# An antibody Fv at the helical face of a DUF2442 protein

The target was a DUF2442 domain-containing protein from Acidimicrobiales, and the sequence used may cover just one domain of it. The binder was an antibody Fv, made of heavy-chain (HC) and light-chain (LC) variable domains.

Target sequence: MDASRPPQAVEVQARQPFKLWIRFDDGVSGIVDLAEWSTRGVFTAWSDVSFFRTAHVRPYGAIAWGQDDALELDPTSMYMDLTGKSFEDLHPKPWPDLVS

Starting design: VH: QVQLQQSDAELVKPGASVKISCKASGYTFTDHLMHWVKQKPEQGLEWIGYIFPYGGSTKYNEKFKGKATLTADKSSSTAYMQLNSLTSEDSAVYFCKMGKLGYWGQGTTLTVSS VL: DIVMTQSQKFMSTSLGNRVSVTCKASQNVDETVAWFQQKPGQSPKTLIYSASTRASGVPDRFTGSGSGTDFTLTINNVQSEDLAEYFCQQQYDTPDTFGGGTKLEIK

A model of the two together, with the target as the first chain:
Amino acid sequence: MDASRPPQAVEVQARQPFKLWIRFDDGVSGIVDLAEWSTRGVFTAWSDVSFFRTAHVRPYGAIAWGQDDALELDPTSMYMDLTGKSFEDLHPKPWPDLVS
Amino acid sequence: QVQLQQSDAELVKPGASVKISCKASGYTFTDHLMHWVKQKPEQGLEWIGYIFPYGGSTKYNEKFKGKATLTADKSSSTAYMQLNSLTSEDSAVYFCKMGKLGYWGQGTTLTVSS
Amino acid sequence: DIVMTQSQKFMSTSLGNRVSVTCKASQNVDETVAWFQQKPGQSPKTLIYSASTRASGVPDRFTGSGSGTDFTLTINNVQSEDLAEYFCQQQYDTPDTFGGGTKLEIK
Repeated sequence: MDASRPPQAVEVQARQPFKLWIRFDDGVSGIVDLAEWSTRGVFTAWSDVSFFRTAHVRPYGAIAWGQDDALELDPTSMYMDLTGKSFEDLHPKPWPDLVS
Repeated sequence: QVQLQQSDAELVKPGASVKISCKASGYTFTDHLMHWVKQKPEQGLEWIGYIFPYGGSTKYNEKFKGKATLTADKSSSTAYMQLNSLTSEDSAVYFCKMGKLGYWGQGTTLTVSS
Repeated sequence: DIVMTQSQKFMSTSLGNRVSVTCKASQNVDETVAWFQQKPGQSPKTLIYSASTRASGVPDRFTGSGSGTDFTLTINNVQSEDLAEYFCQQQYDTPDTFGGGTKLEIK
């Protein structure tokens, strides 16, 4: 039981152009737009659609592309964008603050 | 300007192996997939596979698994295709092609002759 | 594997005419189709990508259209230098398959 960790990605589907539909283990899902990154360095390879469509979730919840997981992204920022939560919202205090 | 310079034509015997090179210039080699394409007269174009030079990830057309091996050398910006156990059916022109933008090498003619 | 069919294997036309080369995919490929021109003895040259976007340096008389399964390359005002073979390719899913080609002759 891991109540203090951010939710993990469990499913991803590529959508054109440069979009991912992502579902997390807490049931949150949505569309994330990666177009801003598509001209930056190695992410330029996403312009090959058949490569971008290889998007998949790794065992620990990273989003990866290619048969050998040639590119990886951590979806935590995507979760924050979808939900509006901050880093601090995803890492709560060890105990509830009921009085202070 | 993007250029893909392929190695010279090859004349080889059946059963041999050959390694065709494709030297890239004019762009960042590790940012784009390199595709390989086979062309025989009257049989058109066949996609062999790609390599992503950044990490060496490959994808092959099932038809060419075991026949072709794709590699890349980042330090020389050169992609390679090795063809094994050559037969007359492997006689063709082979092209490298840079990603979606579709810049093509000049082609390498392979002739397998007994 | 996605099959790309160019039912017109050979076409003949006259200078100044308009011709249309067709390509049909065996399943939906969105707009992820490219067209290539190959003149005798040369490597292919990219004309169109993403179904309708002309590559740099390609004359306006080449236009691409279509989405889903049906794609067309249209050559307006055909010139003598358009003598070539034309190939479609889907770039949607690997293997990135080509059509069988259409040879254009100009008389």

The starting site was a largely helical stretch from Gly41 to Arg53, mixing greasy side chains such as Val42 and Phe51 with polar ones such as Asp48 and Ser50. Binder residues here always carry HC or LC, and residues without a prefix belong to the target. Numbering runs sequentially along each chain and follows no antibody scheme.

All structures and binding effects below are computed predictions, and none was measured.

## Around the target's Arg53 and Phe51

The first trial, LC D93G, removed a CDR-L3 aspartate that formed a salt bridge with Arg53. The variant was predicted to bind far worse than the starting design, and it had no reliable docked structure. Glycine offers no charge and loosens the backbone, either of which could have unsettled this loop.

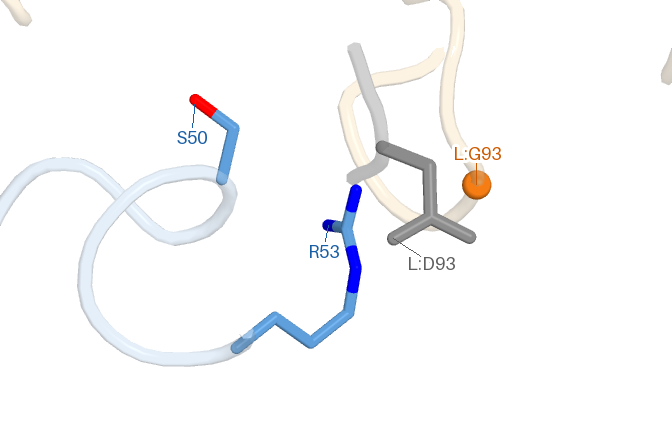
LC D93G near the target's Ser50 and Arg53, with the old side chain in gray, the new one in orange and target residues in blue. Each close-up shows one of several predicted models, with close polar atoms joined by dashes; a bond that most other predictions lack is treated as absent in the text.

HC L33F enlarged a CDR-H1 leucine that lay against Asp48 and Phe51. Predicted binding was much worse, and the Fv could not be placed with confidence. A rigid ring may have been too bulky for the space that leucine filled.

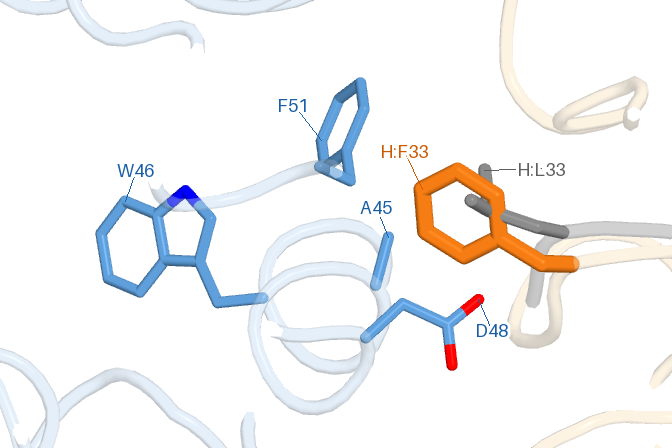
HC L33F overlaid on the earlier pose, with the target's Ala45, Trp46, Asp48 and Phe51.

Back in CDR-L3, LC Y92V replaced a tyrosine that rested on Arg53 and hydrogen-bonded to it through its own backbone. This was predicted to bind about as well as before. Valine kept both interactions, suggesting that the main chain mattered more here than the ring.

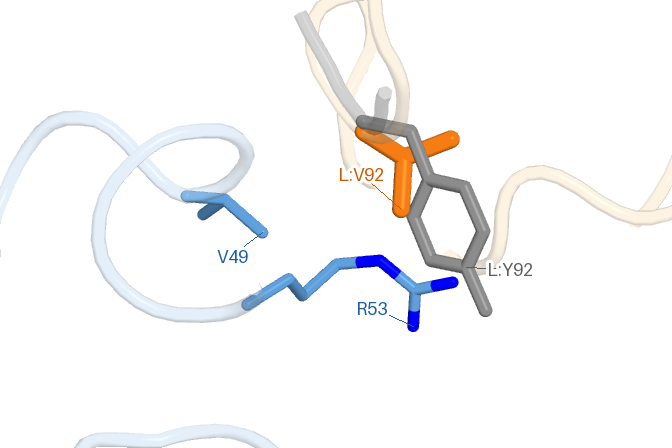
LC Y92V beside the target's Val49 and Arg53.

The next trial paired HC Y54F/LC D96R. HC Tyr54 had touched Val42, while LC Asp96 had hydrogen-bonded to Ser50. The pair was predicted to bind far worse, with no dependable model of the complex. Swapping a short acid for a long cation seems more disruptive than dropping a hydroxyl, but the two effects could not be separated.

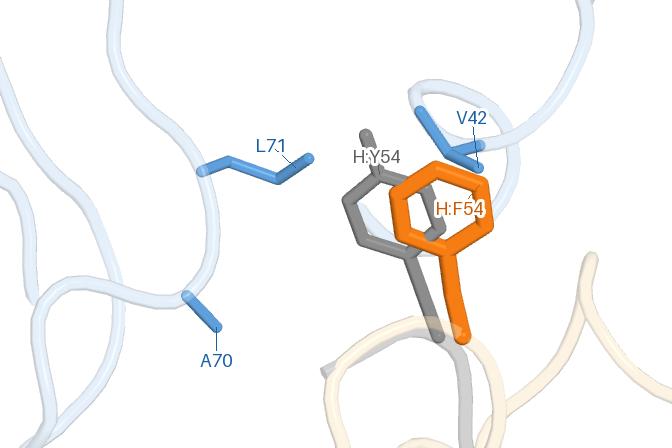
HC Y54F overlaid on the earlier pose, with the target's Val42, Ala70 and Leu71.

HC Y50S shrank a CDR-H2 tyrosine that sat against Phe51. The prediction was for much worse binding, and no convincing pose emerged. Serine was probably too small and polar to cover the target's aromatic ring.

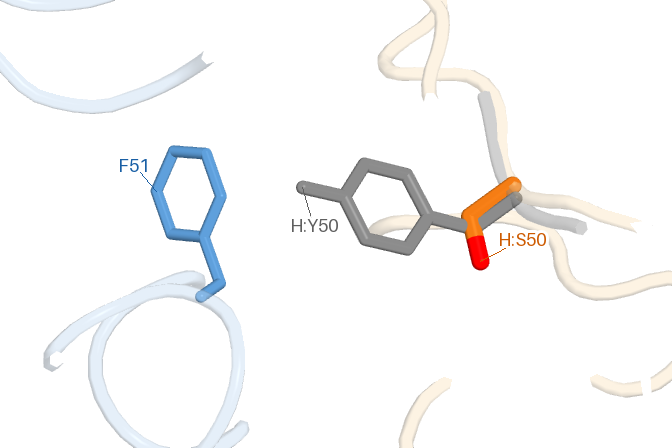
HC Y50S overlaid on the earlier pose, next to the target's Phe51.

## CDR-H3, the tip of CDR-H2 and the light-chain edge

In CDR-H3, HC K100Y replaced a lysine that leaned on Ser47 and made a backbone hydrogen bond to Asp48. It was predicted to bind better and became the working design. Tyrosine retained those contacts and also lay against Asp48, so a closer fit over this turn may explain the gain.

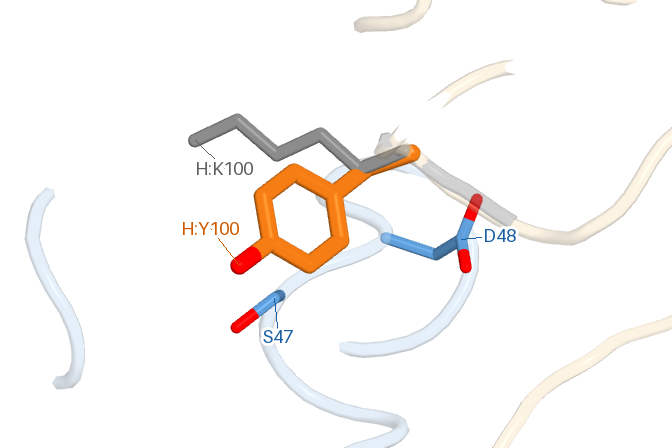
HC K100Y with the target's Ser47 and Asp48.

HC G55K added a long, charged side chain in CDR-H2, where glycine had made no consistent contact. The variant was predicted to bind far worse than the working design. Without a trustworthy docked structure, there were no contacts to explain why.

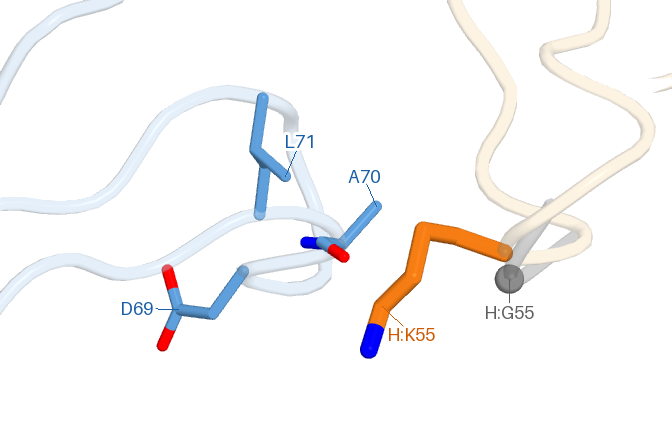
HC G55K overlaid on the earlier pose, near the target's Asp69, Ala70 and Leu71.

The same edit returned in HC G55K/LC D96Q, which altered both that non-contacting glycine and the aspartate bonded to Ser50. This combination was predicted to bind better, and both edits entered the working design. LC Gln96 kept the Ser50 hydrogen bond, while HC Lys55 and HC Phe52 now reached Ala70.

Comparison with the previous trial showed that LC D96Q made the difference when HC Lys55 was present. A neutral amide may suit this acid-bearing site better than a carboxylate does. The glutamine was never tried alone, so the lysine's own value stayed unclear.

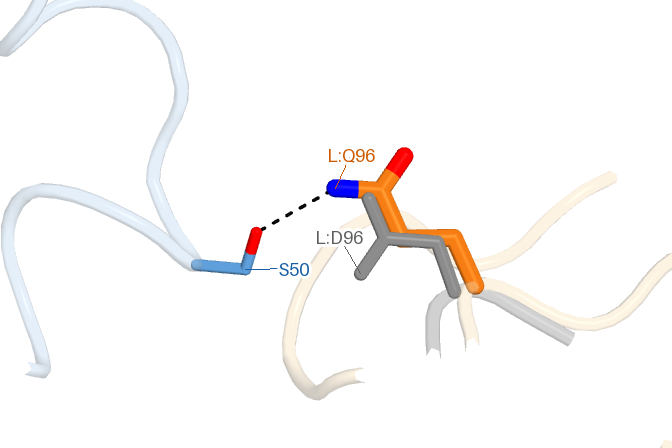
LC D96Q beside the target's Ser50.

LC T32V exchanged a hydroxyl for a methyl group in CDR-L1. In the working design, the threonine touched Val49 and hydrogen-bonded to Gln16. Predicted binding hardly changed, and the edit was not kept. Valine held on to Val49, but the Gln16 bonds from both this position and LC Asp30 disappeared, implying that they contributed little.

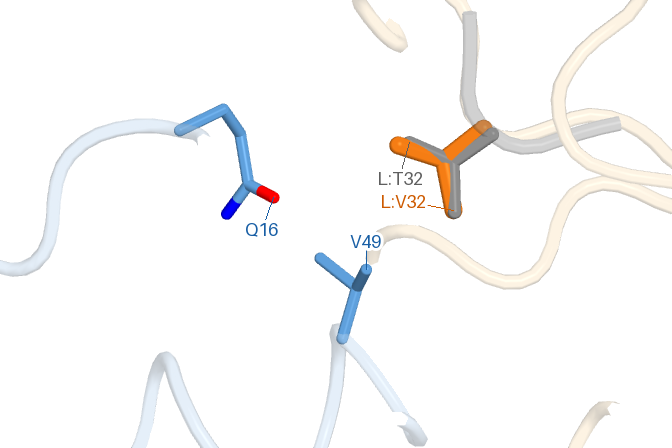
LC T32V with the target's Gln16 and Val49.

HC S57H replaced a CDR-H2 serine that by now hydrogen-bonded to Asp68. The variant was predicted to bind about equally well, so serine stayed. Histidine spread across Phe51, Gly66, Gln67 and Ala70 and bonded to the Gln67 backbone. The broader contact may only have offset the lost Asp68 bond.

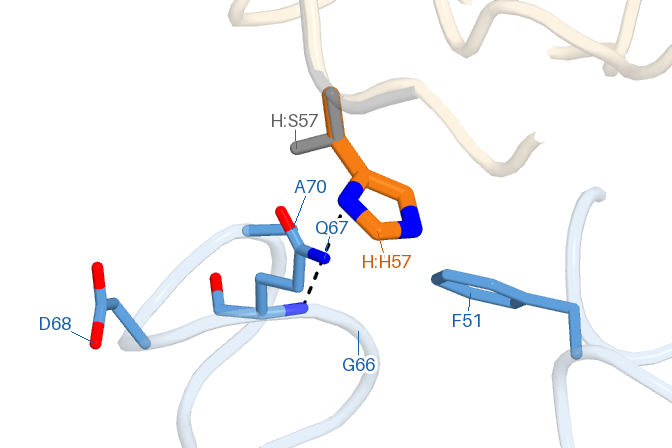
HC S57H among the target's Phe51, Gly66, Gln67, Asp68 and Ala70.

## The patch between Val42 and Leu71

HC F52H altered a CDR-H2 phenylalanine nestled among Val42, Ala45, Phe51, Ala70 and Leu71. It was predicted to bind far worse, and its position on the target became uncertain. Histidine keeps a flat ring, but its smaller size and polar nitrogens probably suited these nonpolar surroundings poorly.

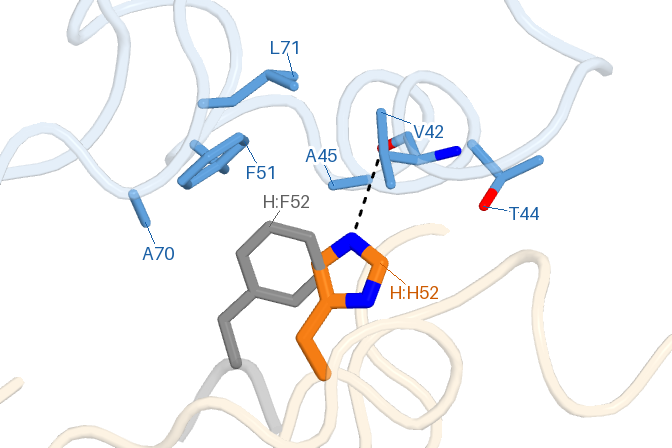
HC F52H with the target's Val42, Thr44, Ala45, Phe51, Ala70 and Leu71.

HC D31L/F52L changed that phenylalanine together with a CDR-H1 aspartate. HC Asp31 had touched Gly41, bonded to the Val42 backbone and shared a main-chain hydrogen bond with Ala45. Much worse binding was predicted.

HC Leu52 reached only Ala45 and Phe51. HC Leu31 lay on Gly41 and Val42, and its backbone bonded to Thr44, but the old hydrogen bonds were gone. Although LC Gln96 gained a bond to Asp48, other HC contacts with Thr44, Asp68 and Leu71 vanished. The interface seems to have shifted, and either edit could have caused it.

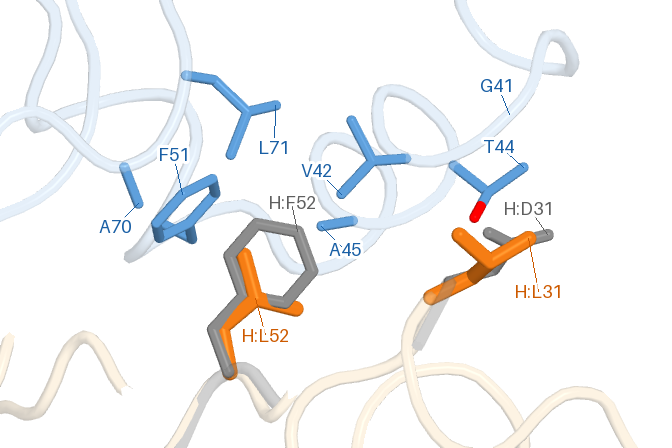
HC D31L/F52L with the target's Gly41, Val42, Thr44, Ala45, Phe51, Ala70 and Leu71.

In HC Y54M/LC D93W, the tyrosine had covered Val42 and Leu71, and the aspartate had paired with Arg53. The double variant was predicted to bind far worse. Methionine touched only Val42, tryptophan lay against Arg53 with no salt bridge, and HC Ser57 lost Asp68. Both the reduced packing and the missing charge pair were plausible causes.

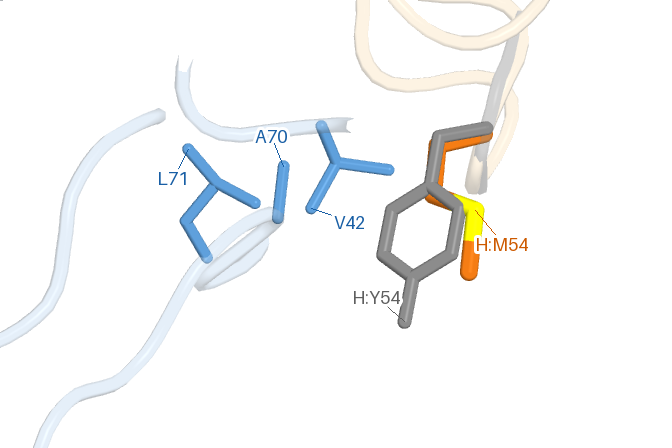
HC Y54M near the target's Val42, Ala70 and Leu71.

HC F52P/LC Y92N replaced the ring in the nonpolar patch and the tyrosine that lay on Arg53 and bonded to it by its backbone. Predicted binding again came out much worse, with no well-defined complex. Since LC position 92 had tolerated valine, proline was the likelier culprit, though asparagine was not tested separately.

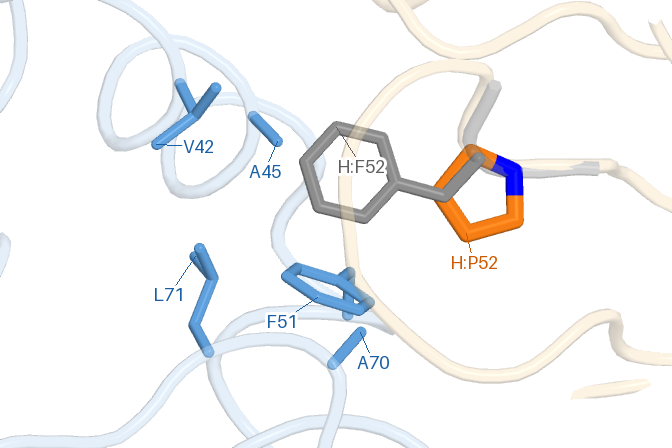
HC F52P overlaid on the earlier pose, with the target's Val42, Ala45, Phe51, Ala70 and Leu71.

## Ser47, Asp48 and their neighbors

HC Y100P replaced the tyrosine that covered Ser47 and Asp48 and made a backbone hydrogen bond to the latter. The variant was predicted to bind better and took over as the working design. Proline, which has no backbone NH, still touched both residues but lacked the hydrogen bond. The contacts did not explain the gain, although proline may have stiffened CDR-H3 in a useful shape.

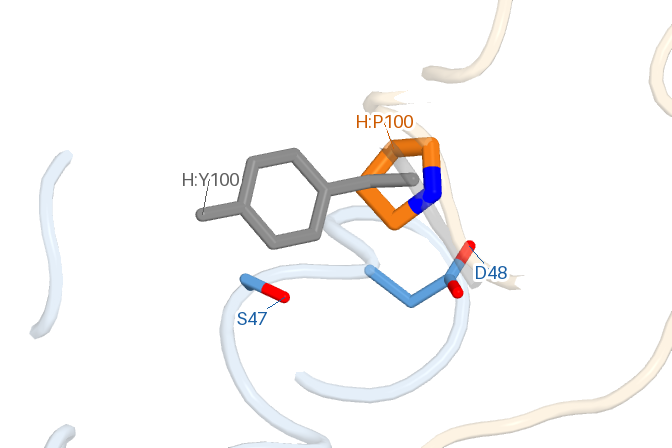
HC Y100P against the target's Ser47 and Asp48.

HC Y50L/F52V made two CDR-H2 aromatics aliphatic: the tyrosine on Phe51 and the phenylalanine spanning the patch from Val42 to Leu71. This was predicted to bind far worse. HC Leu50 made no lasting contact, HC Val52 kept only Phe51 and Ala70, and the LC bonds to Gln16 were lost. Greasiness without the reach of the rings was apparently insufficient, though the blame could not be divided.

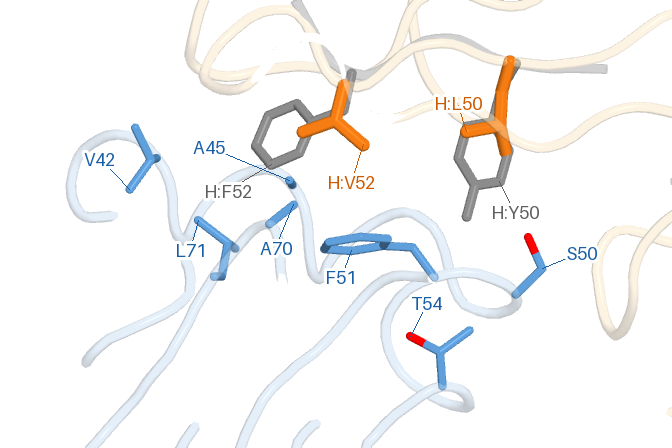
HC Y50L/F52V with the target's Val42, Ala45, Ser50, Phe51, Thr54, Ala70 and Leu71.

HC H32Q/G99R changed a histidine that only grazed Thr44 and a glycine that just brushed Asp48. The pair was predicted to bind worse, though less severely than the previous variant. Glutamine bonded to Thr44, while arginine bonded to the Ser47 backbone and lay along Asp48. However, HC Tyr50 lost Phe51 and HC Pro100 lost Asp48, so the new bonds may have come at the expense of existing packing.

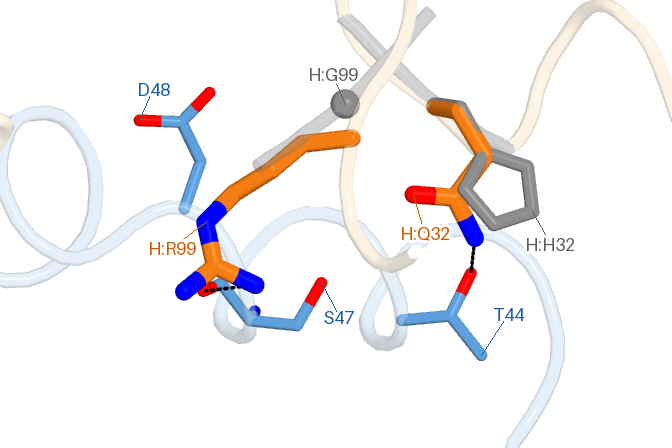
HC H32Q/G99R with the target's Thr44, Ser47 and Asp48.

HC P100K/LC Q96N restored lysine in place of the proline on Ser47 and Asp48, and shortened the glutamine bonded to Ser50. The variant was predicted to bind about the same, and neither edit was adopted. Lysine touched only Ser47, and asparagine kept the Ser50 bond. Given the earlier gains at HC position 100, asparagine may have compensated, or that position may have mattered less in this background.

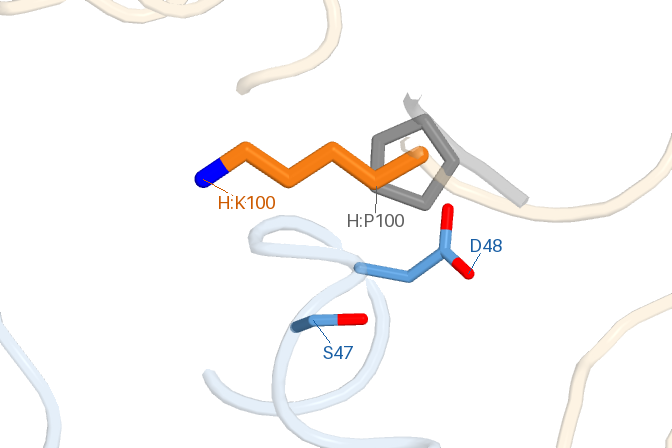
HC P100K beside the target's Ser47 and Asp48.

## The whole interface

The best design overall carried HC G55K/K100P/LC D96Q. It was predicted to bind far better than the start, with a confidently modelled interface.

Final design: VH: QVQLQQSDAELVKPGASVKISCKASGYTFTDHLMHWVKQKPEQGLEWIGYIFPYKGSTKYNEKFKGKATLTADKSSSTAYMQLNSLTSEDSAVYFCKMGPLGYWGQGTTLTVSS VL: DIVMTQSQKFMSTSLGNRVSVTCKASQNVDETVAWFQQKPGQSPKTLIYSASTRASGVPDRFTGSGSGTDFTLTINNVQSEDLAEYFCQQQYDTPQTFGGGTKLEIK

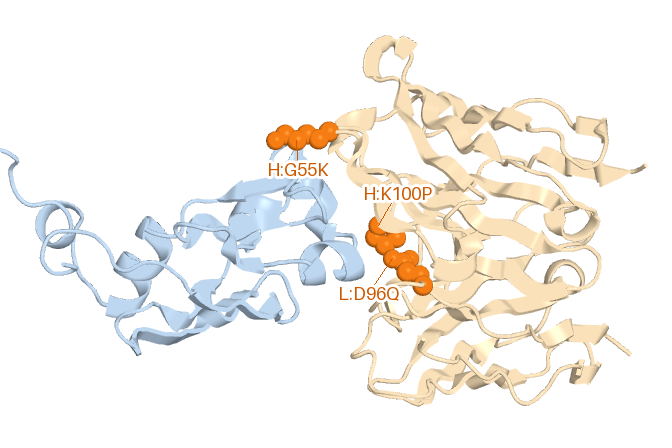
The final complex, with the target in pale blue, the binder in pale orange and side chains that differ from the start as orange spheres.

The predictions favored keeping large aromatics in CDR-H2: HC Phe52 in the patch formed by Val42, Ala45, Phe51, Ala70 and Leu71, and HC Tyr50 against Phe51. Every variant that replaced either fared much worse. HC Leu33 was preferable to a bulkier ring. HC Asp31 and HC Tyr54 also looked worth keeping, although they were changed only in pairs.

Facing Ser50, the predictions favored a neutral amide at LC position 96, and HC Lys55 was acceptable only in designs that had one. Proline or tyrosine suited HC position 100 over Ser47 and Asp48, though lysine remained workable alongside LC Asn96. Both variants lacking LC Asp93 did badly, even though its salt bridge to Arg53 was not among the final model's contacts.

LC positions 32 and 92 and HC position 57 each tolerated a substitution without benefit. The changes to avoid, by these predictions, were shrinking the rings around Phe51, removing the acid near Arg53, and adding polar contacts at the cost of established packing.